The target is a Cellvibrionaceae protein annotated as peptidoglycan-binding LysM, possibly a single domain of it. Its binding site comprises strands and a neighbouring loop.

Target sequence: MLEFSIKPRLCVLSAGEEVCRDTLEVRWSADRARSLCLYRADDDQPLRCWEQATKGSFNFELSARATTRFQLREQGAGEPLGQQDFRVVHEERKYRHPRRNPWSFF

The binder is a nanobody, starting from: QVQLQESGGGLVQPGGSLRLSCAASGRIDRTYSMSWFRQAPGKEREFVATATRNNVIKFYADSVQGRFTVSRDNAKNTVYLQMNSLKPEDTAVYYCAIVKVPGSLDSVEYWGQGTQVTVSS

Here is the predicted structure of the unmutated complex.
């Protein structure tokens, strides 16, 4: 059994903001020792690895324009052991429309 | 082949500030990070700060958290280290590096030549 969490998991962008900036805390624990790495789902390179550990934590600053998916992967495994999203949500604007829809650049 | 050139080191009093720059020449894999390491006389090289290519992720060694800020300018292929509230224990040669795993000495692909920072009371 593996537990995997990130805090925070949600950022609401106010009018005029395009980037969420936050400090994320990643935590995981397992019922037995594992060798695994934390990844962004769209990145082939790990952010942080643990060797033969039953738990881990990792803090980092994130600048995100859109929802970012994080995965824990064990070496040699085809499927991630856990997955968590840092969600980015845009607040609706009332008084002015952007020239372009901000989400159109994704 | 990538070459890294650091600049901005010097002598400063405790409590002072310096800004280091590191310009990369050549093509860098977009998934690689740029990191700062430092080595004081008689000590092992240690991690200081890192930024991924697009500044999406940054993190710092505990000893510099809150005092140092790392940033990248992707258009200039340059990483910066803003060092505030400098202390004598920050005295070291500071190295820029291109790394596969952020902050990992074992994953360094390219090293810069280093720049000296001296914090003297």
């Amino acid at each position: 059994m593996l537990e995997f969490s990130i805090k925070p998991r949600l950022c609401v962008l106010s009018a005029g903001e395009e980037v969420c900036r936050d400090t994320l805390e990643v935590r995981w624990s397992a019922d037995r020792a594992r060798s695994l790495c934390l990844y962004r789902a769209d990145d082939d390179q790990p952010l942080r690895c643990w060797e033969q550990a039953t738990k881990g934590s990792f803090n980092f600053e994130l600048s995100a324009r859109a929802t970012t998916r994080f995965q824990l992967r064990e070496q040699g495994a085809g499927e991630p052991l856990g997955q968590q999203d840092f969600r980015v949500v845009h607040e609706e604007r009332k008084y002015r429309h952007p020239r372009r829809n901000p989400w159109s650049f994704f | 082949q990538v070459q890294l050139q650091e600049s901005g080191g010097g002598l400063v009093q405790p409590g002072g500030s310096l800004r280091l720059s590191c310009a990369a020449s050549g093509r860098i894999d977009r998934t690689y990070s740029m990191s700062w390491f430092r080595q004081a006389p008689g000590k092992e090289r240690e991690f200081v700060a890192t930024a991924t290519r697009n500044n999406v992720i940054k993190f710092y060694a505990d000893s510099v958290q809150g005092r140092f800020t790392v940033s990248r300018d992707n258009a200039k292929n340059t990483v910066y280290l803003q060092m505030n509230s400098l202390k004598p224990e920050d005295t070291a040669v500071y190295y820029c590096a291109i790394v596969k795993v952020p902050g990992s000495l074992d994953s360094v692909e390219y090293w810069g030549q280093g720049t000296q920072v001296t914090v003297s009371s």

Numbering is sequential along each chain, with no antibody scheme. All structures and binding outcomes are predictions, untested by experiment. Each step mutates the template, the best design so far; mutated residues are always the binder's.

## Step 1

Problem: What happens to affinity with Ile57Leu and Val101Ile? In CDR2, Ile57 packs against target Arg40, Leu47, Phe60 and Leu62; in CDR3, Val101 meets target Pro46.

Solution: Predicted affinity falls sharply, and no reliable pose emerges. Both mutations stay hydrophobic, so shape may matter.

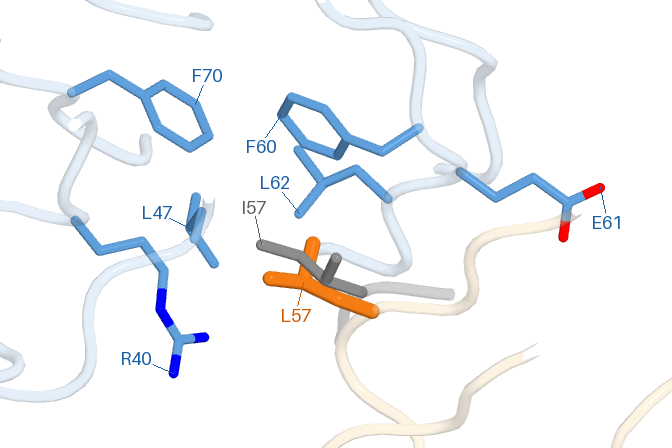
Ile57Leu near target Arg40, Leu47, Phe60 and Leu62, with the old side chain gray, the new orange and the target blue. The close-ups each come from a single predicted structure, whose polar contacts are dashed; the description keeps to bonds found in a majority of the models.

## Step 2

Problem: Can you explain what Ser33Thr and Val56Ala do? Ser33 (CDR1) has no steady contact; Val56 hydrogen-bonds to target Ser63, backbone to backbone.

Solution: They enhance predicted binding, and both enter the template. Ala56 keeps the backbone bond, while Thr33 adds a possibly helpful hydrogen bond to target Gln45.

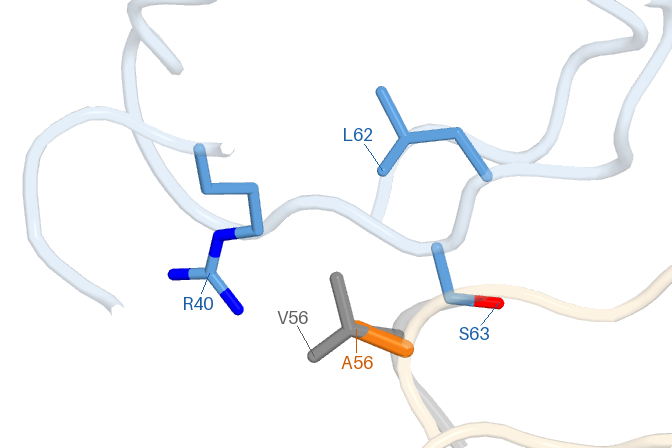
Val56Ala near target Leu62 and Ser63.

## Step 3

Problem: Should Arg53Tyr with Ala56Trp bind worse than the template? Arg53 (CDR2) salt-bridges target Asp43 and Asp44; Ala56 bonds to target Ser63.

Solution: Yes, far worse in prediction. No dependable pose forms. Tyrosine lacks the complementary charge, and tryptophan may crowd the strand.

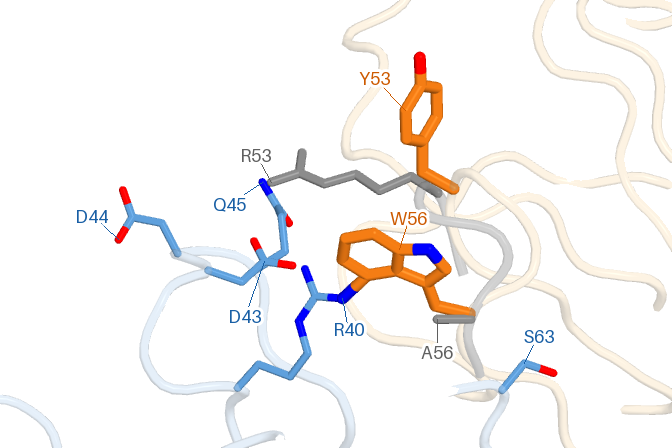
Arg53Tyr and Ala56Trp near target Asp43, Asp44 and Ser63.

## Step 4

Problem: Does Arg53Trp with Ala56Ile enhance affinity, replacing those same partners of the target's aspartates and Ser63?

Solution: No, predicted affinity is greatly diminished. Ile56 preserves the backbone bond, but Trp53 finds no steady partner, pointing toward the lost salt bridges.

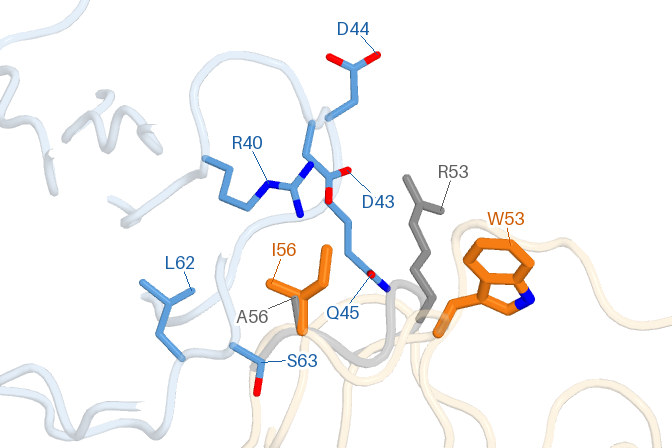
Arg53Trp and Ala56Ile near target Asp43, Asp44 and Ser63.

## Step 5

Problem: Can I order Phe59Ile with Val101Ala without losing binding? Phe59 (CDR2) rests on target Phe58 and Phe60; Val101 grazes target Gln45 through Arg48.

Solution: No, predicted binding drops. Ile59 retains only target Phe58, and Ala101 skims target Pro46 and Cys49. Smaller side chains may bury too little, despite new contacts elsewhere.

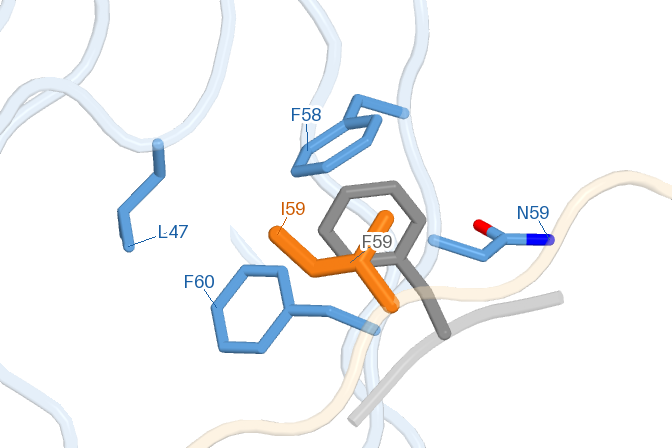
Phe59Ile near target Phe58 and Phe60.

## Step 6

Problem: What happens with Ala56Glu and Pro102Phe? Ala56 bonds to target Ser63; Pro102 (CDR3) packs against target Gln45 and Leu47.

Solution: Predicted affinity falls. Yet Glu56 adds a salt bridge to target Arg40, and Phe102 reaches target Pro46 and Phe58. Losing proline's rigidity, or Phe59's contact with target Phe60, may outweigh these.

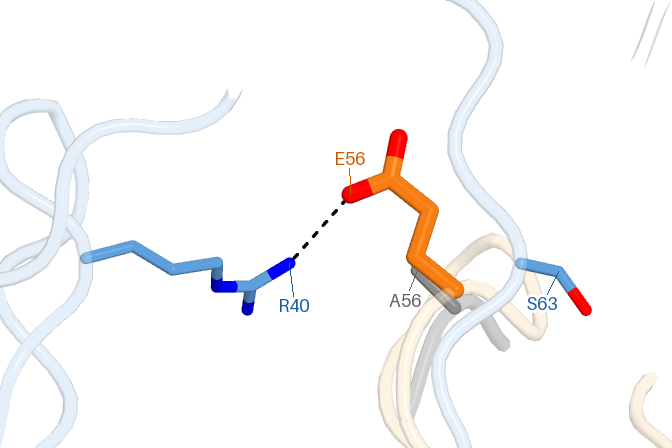
Ala56Glu near target Arg40 and Ser63.

## Step 7

Problem: How do Arg53Lys and Asn54Val affect binding? Arg53 pairs with the target's aspartates; Asn54 has no steady partner.

Solution: They impair predicted binding. Lys53 loses the salt bridges, and Val54 merely brushes target Arg40. Arginine's reach and forked tip may matter beyond its charge.

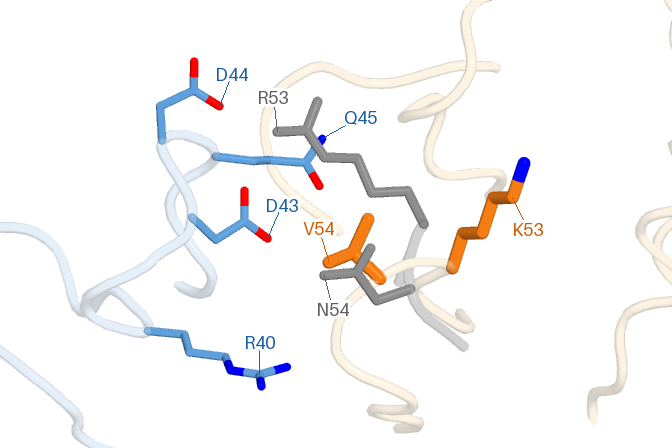
Arg53Lys and Asn54Val near target Arg40, Asp43 and Asp44.

## Step 8

Problem: Should Ala56Val with Ile57Asn bind worse? Ala56 bonds to target Ser63; Ile57 occupies the hydrophobic patch around target Leu47.

Solution: Yes, it is predicted to be much worse. The pose becomes uncertain. The starting design accommodated Val56, so polar asparagine is the likelier cause.

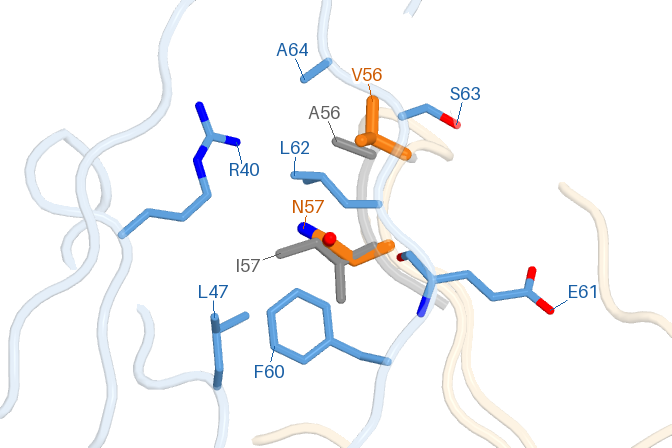
Ala56Val and Ile57Asn, overlaid on the template's pose, near target Leu47, Phe60 and Ser63.

## Step 9

Problem: Does Phe59Met with Val101Ile enhance affinity? Phe59 contacts both target phenylalanines; Val101 lightly touches the target around Pro46.

Solution: No, computed affinity is greatly diminished. Met59 keeps both partners and Ile101 meets target Pro46 and Cys49, but binder Val99 loses its backbone hydrogen bond to target Gln45. Extra bulk may displace CDR3.

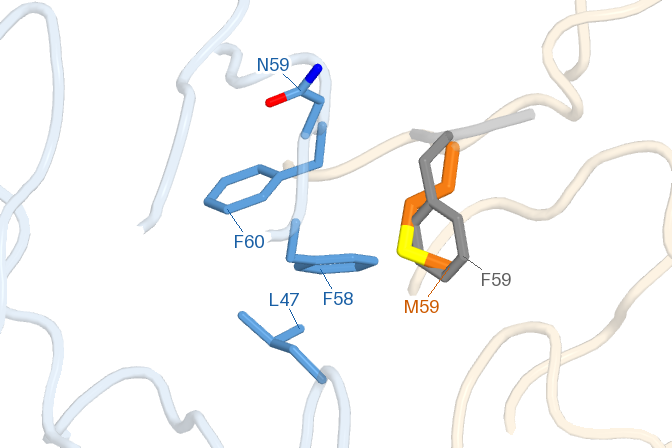
Phe59Met near target Phe58 and Phe60.

## Step 10

Problem: Can I safely order Phe59Leu with Pro102Leu? Phe59 covers target Phe58 and Phe60; Pro102 covers target Gln45 and Leu47.

Solution: No, binding is expected to drop. Leu59 keeps both partners, Leu102 only target Leu47, and Val99's bond disappears. CDR3 may loosen without proline.

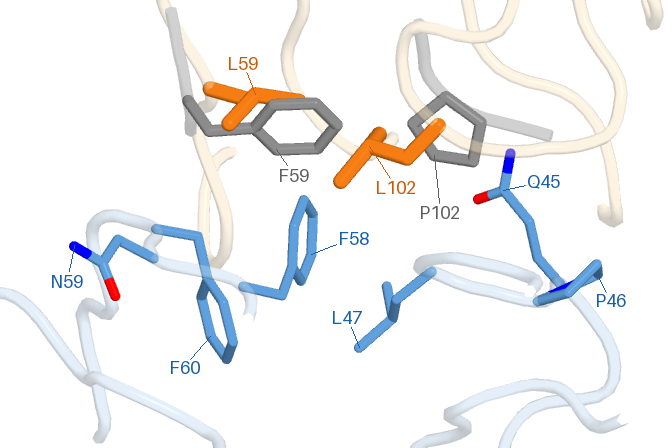
Phe59Leu and Pro102Leu near target Leu47, Phe58 and Phe60.

## Step 11

Problem: What happens with Ala56Val and Val99Asp? The old residues' backbones bond to target Ser63 and Gln45, respectively.

Solution: Predicted affinity falls steeply. Val56 keeps its bond; Asp99 only grazes target Gln45. Negative charge may suit this acidic target loop poorly.

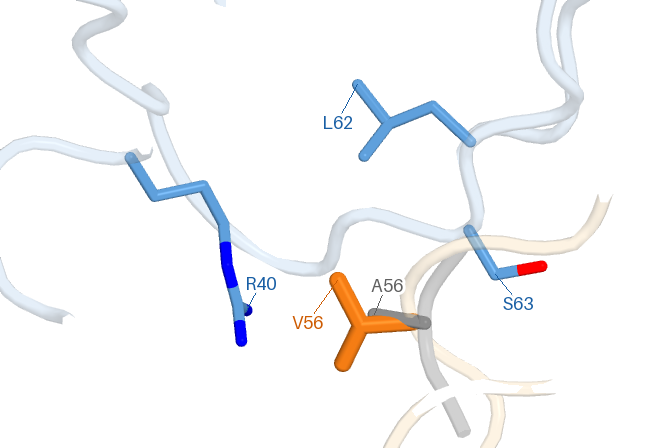
Ala56Val near target Leu62 and Ser63.

## Step 12

Problem: What do Thr33Ser and Pro102Leu do? Thr33 hydrogen-bonds to target Gln45; Pro102 lies against target Gln45 and Leu47.

Solution: They impair modelled binding. Ser33 keeps the hydrogen bond, and Leu102 gains a backbone bond to target Pro46, but Val99's bond goes again. Proline's loss is again a suspect.

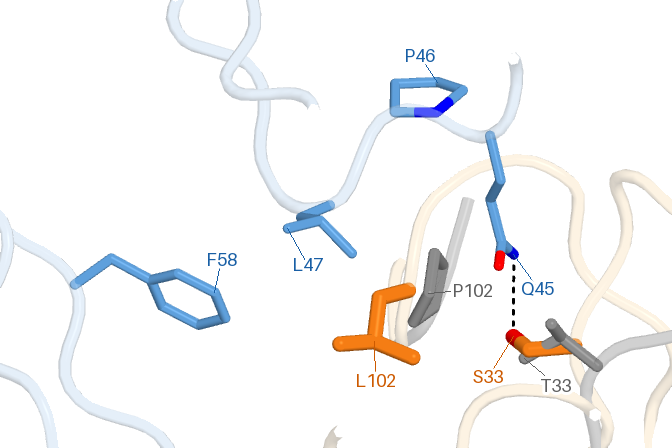
Thr33Ser and Pro102Leu near target Gln45, Pro46 and Leu47.

## Step 13

Problem: Should Ile57Met with Phe59Ala bind worse? Ile57 fills the hydrophobic patch; Phe59 touches both target phenylalanines.

Solution: Yes, far worse by prediction. Met57 keeps its partners and adds target Phe70, while Ala59 retains only target Phe58. Flexible methionine and tiny alanine probably pack less snugly.

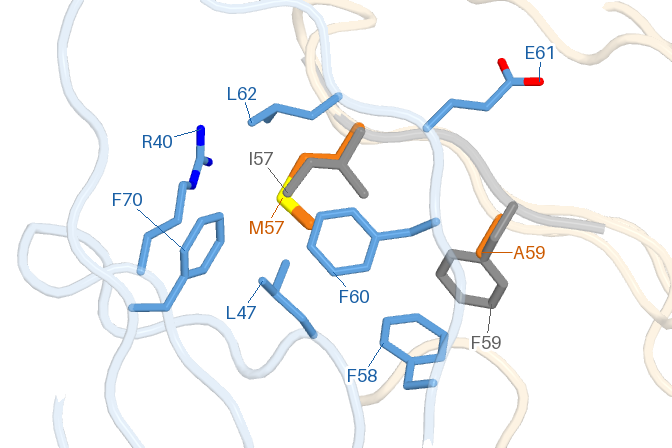
Ile57Met and Phe59Ala near target Phe58, Phe60 and Phe70.

## Step 14

Problem: Does Phe59Ile with Gly103Gln enhance affinity? Phe59 contacts target Phe58 and Phe60; Gly103 (CDR3) has no steady contact.

Solution: Yes, predicted affinity is enhanced, and both join the template. Ile59 holds target Phe58, and Gln103 brushes target Arg48 and Phe58. Binder Tyr60 and Val101 gain packing on target Glu61 and Cys49, perhaps offsetting Val99's lost bond. Step 5's loss thus may reflect Val101Ala.

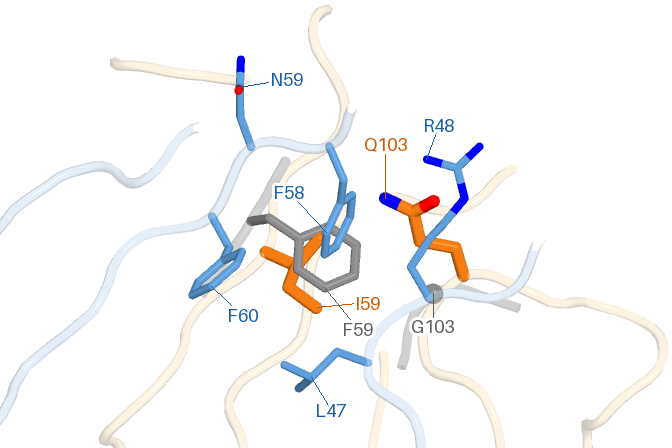
Phe59Ile and Gly103Gln near target Arg48 and Phe58.

## Step 15

Problem: Can I order Ile59Asp with Val101Leu without worry? Ile59 meets target Phe58; Val101 meets target Pro46, Arg48 and Cys49.

Solution: No, predicted binding drops sharply. Leu101 loses target Arg48, and Asp59 puts a charge against target Phe58, probably at a desolvation cost.

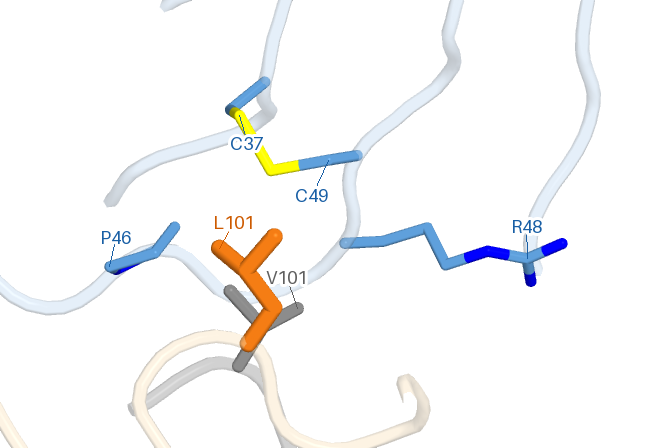
Val101Leu near target Pro46, Arg48 and Cys49.

## Step 16

Problem: What happens with Thr52Ile and Lys58His in CDR2? Thr52 grazes target Leu47; Lys58 pairs backbones with target Glu61.

Solution: Predicted affinity rises, and the template takes both. His58 keeps the pairing; Ile52 brushes target Gln45 and Leu47. The benefit may be indirect: binder Tyr32 gains a backbone hydrogen bond to target Gln45, and Arg53 regains a salt bridge to target Asp43.

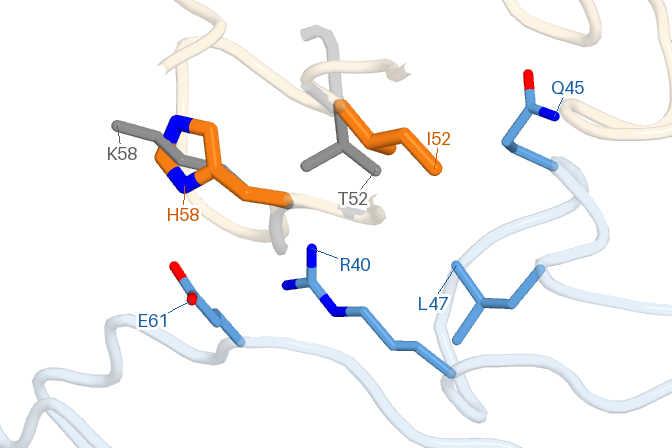
Thr52Ile and Lys58His near target Gln45, Leu47 and Glu61.

## Step 17

Problem: How do Tyr32Phe and Asn55Glu affect binding? Tyr32 (CDR1) makes that bond to target Gln45; Asn55 skims target Ser63.

Solution: They impair predicted binding. Glu55 stays peripheral, and Phe32 loses the bond. Since that bond uses backbone, the missing hydroxyl would act indirectly, if at all.

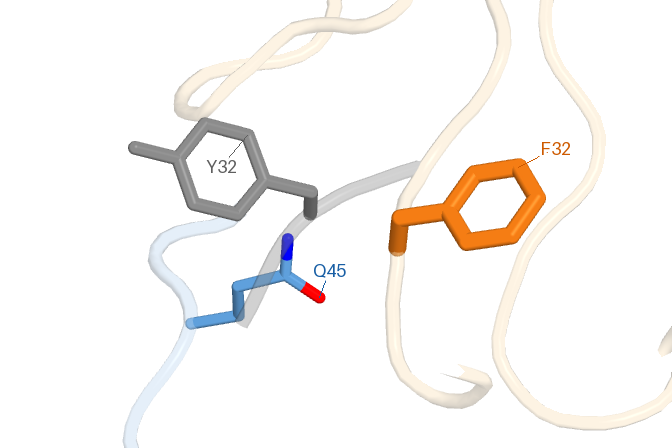
Tyr32Phe near target Gln45.

## Step 18

Problem: Should Thr33His with Ile57Val bind worse? Thr33 packs against target Gln45; Ile57 against target Arg40, Leu47, Phe60 and Leu62.

Solution: Yes, much worse in the model. Val57 reaches only target Phe60, apparently too short. His33 bonds to target Pro46's backbone, but binder Tyr32 and Lys100 lose their bonds to target Gln45.

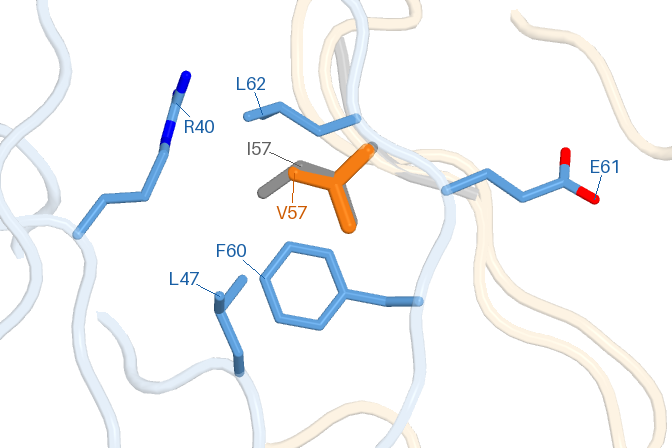
Ile57Val near target Leu47, Phe60 and Leu62.

## Step 19

Problem: Does Ile59Asn with Pro102Gly enhance affinity? Ile59 rests on target Phe58, Pro102 on target Leu47.

Solution: No, predicted affinity is severely diminished. No trustworthy pose remains, plausibly because both hydrophobic contacts weaken and glycine loosens CDR3.

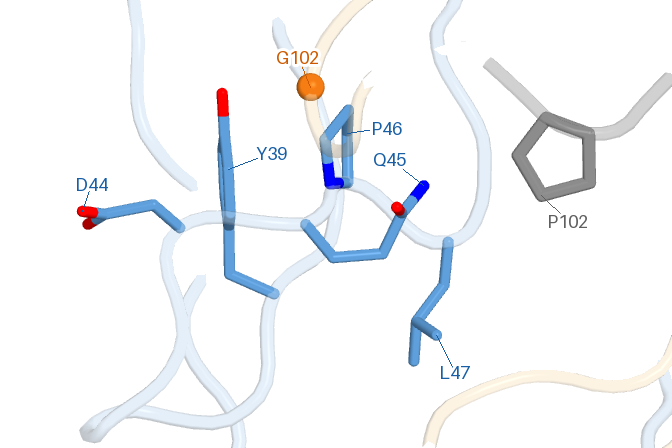
Pro102Gly, overlaid on the template's pose, near target Pro46 and Leu47.

## What the target wants

The best design comes from step 16 and carries Ser33Thr, Thr52Ile, Val56Ala, Lys58His, Phe59Ile and Gly103Gln. It has a confidently modelled interface and far better predicted binding than the start.

Final sequence: QVQLQESGGGLVQPGGSLRLSCAASGRIDRTYTMSWFRQAPGKEREFVATAIRNNAIHIYADSVQGRFTVSRDNAKNTVYLQMNSLKPEDTAVYYCAIVKVPQSLDSVEYWGQGTQVTVSS

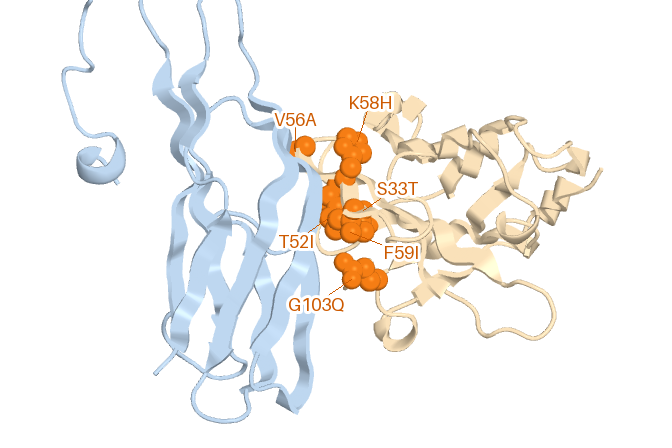
The final complex, target pale blue and binder pale orange, with mutated side chains as orange spheres.

Mutations came in pairs, so individual preferences are inferences. The predictions favor binder Ile57 in the patch of target Arg40, Leu47, Phe60 and Leu62, flanked by small Ala56 and by His58, whose backbones pair with target Ser63 and Glu61. Binder position 59 suits a substantial hydrophobe against target Phe58.

At the target's loop, they favor binder Arg53 facing Asp43, with binder Tyr32, Thr33 and Lys100 around Gln45. In CDR3, compact Val101 suits target Arg48 and Cys49, and rigid Pro102 suits target Leu47.

The predictions discourage replacing binder Arg53, Ile57, Val101 or Pro102, even conservatively, enlarging position 56, or putting polar side chains at 59 or aspartate at 99. Extra contacts alone do not ensure better predicted binding.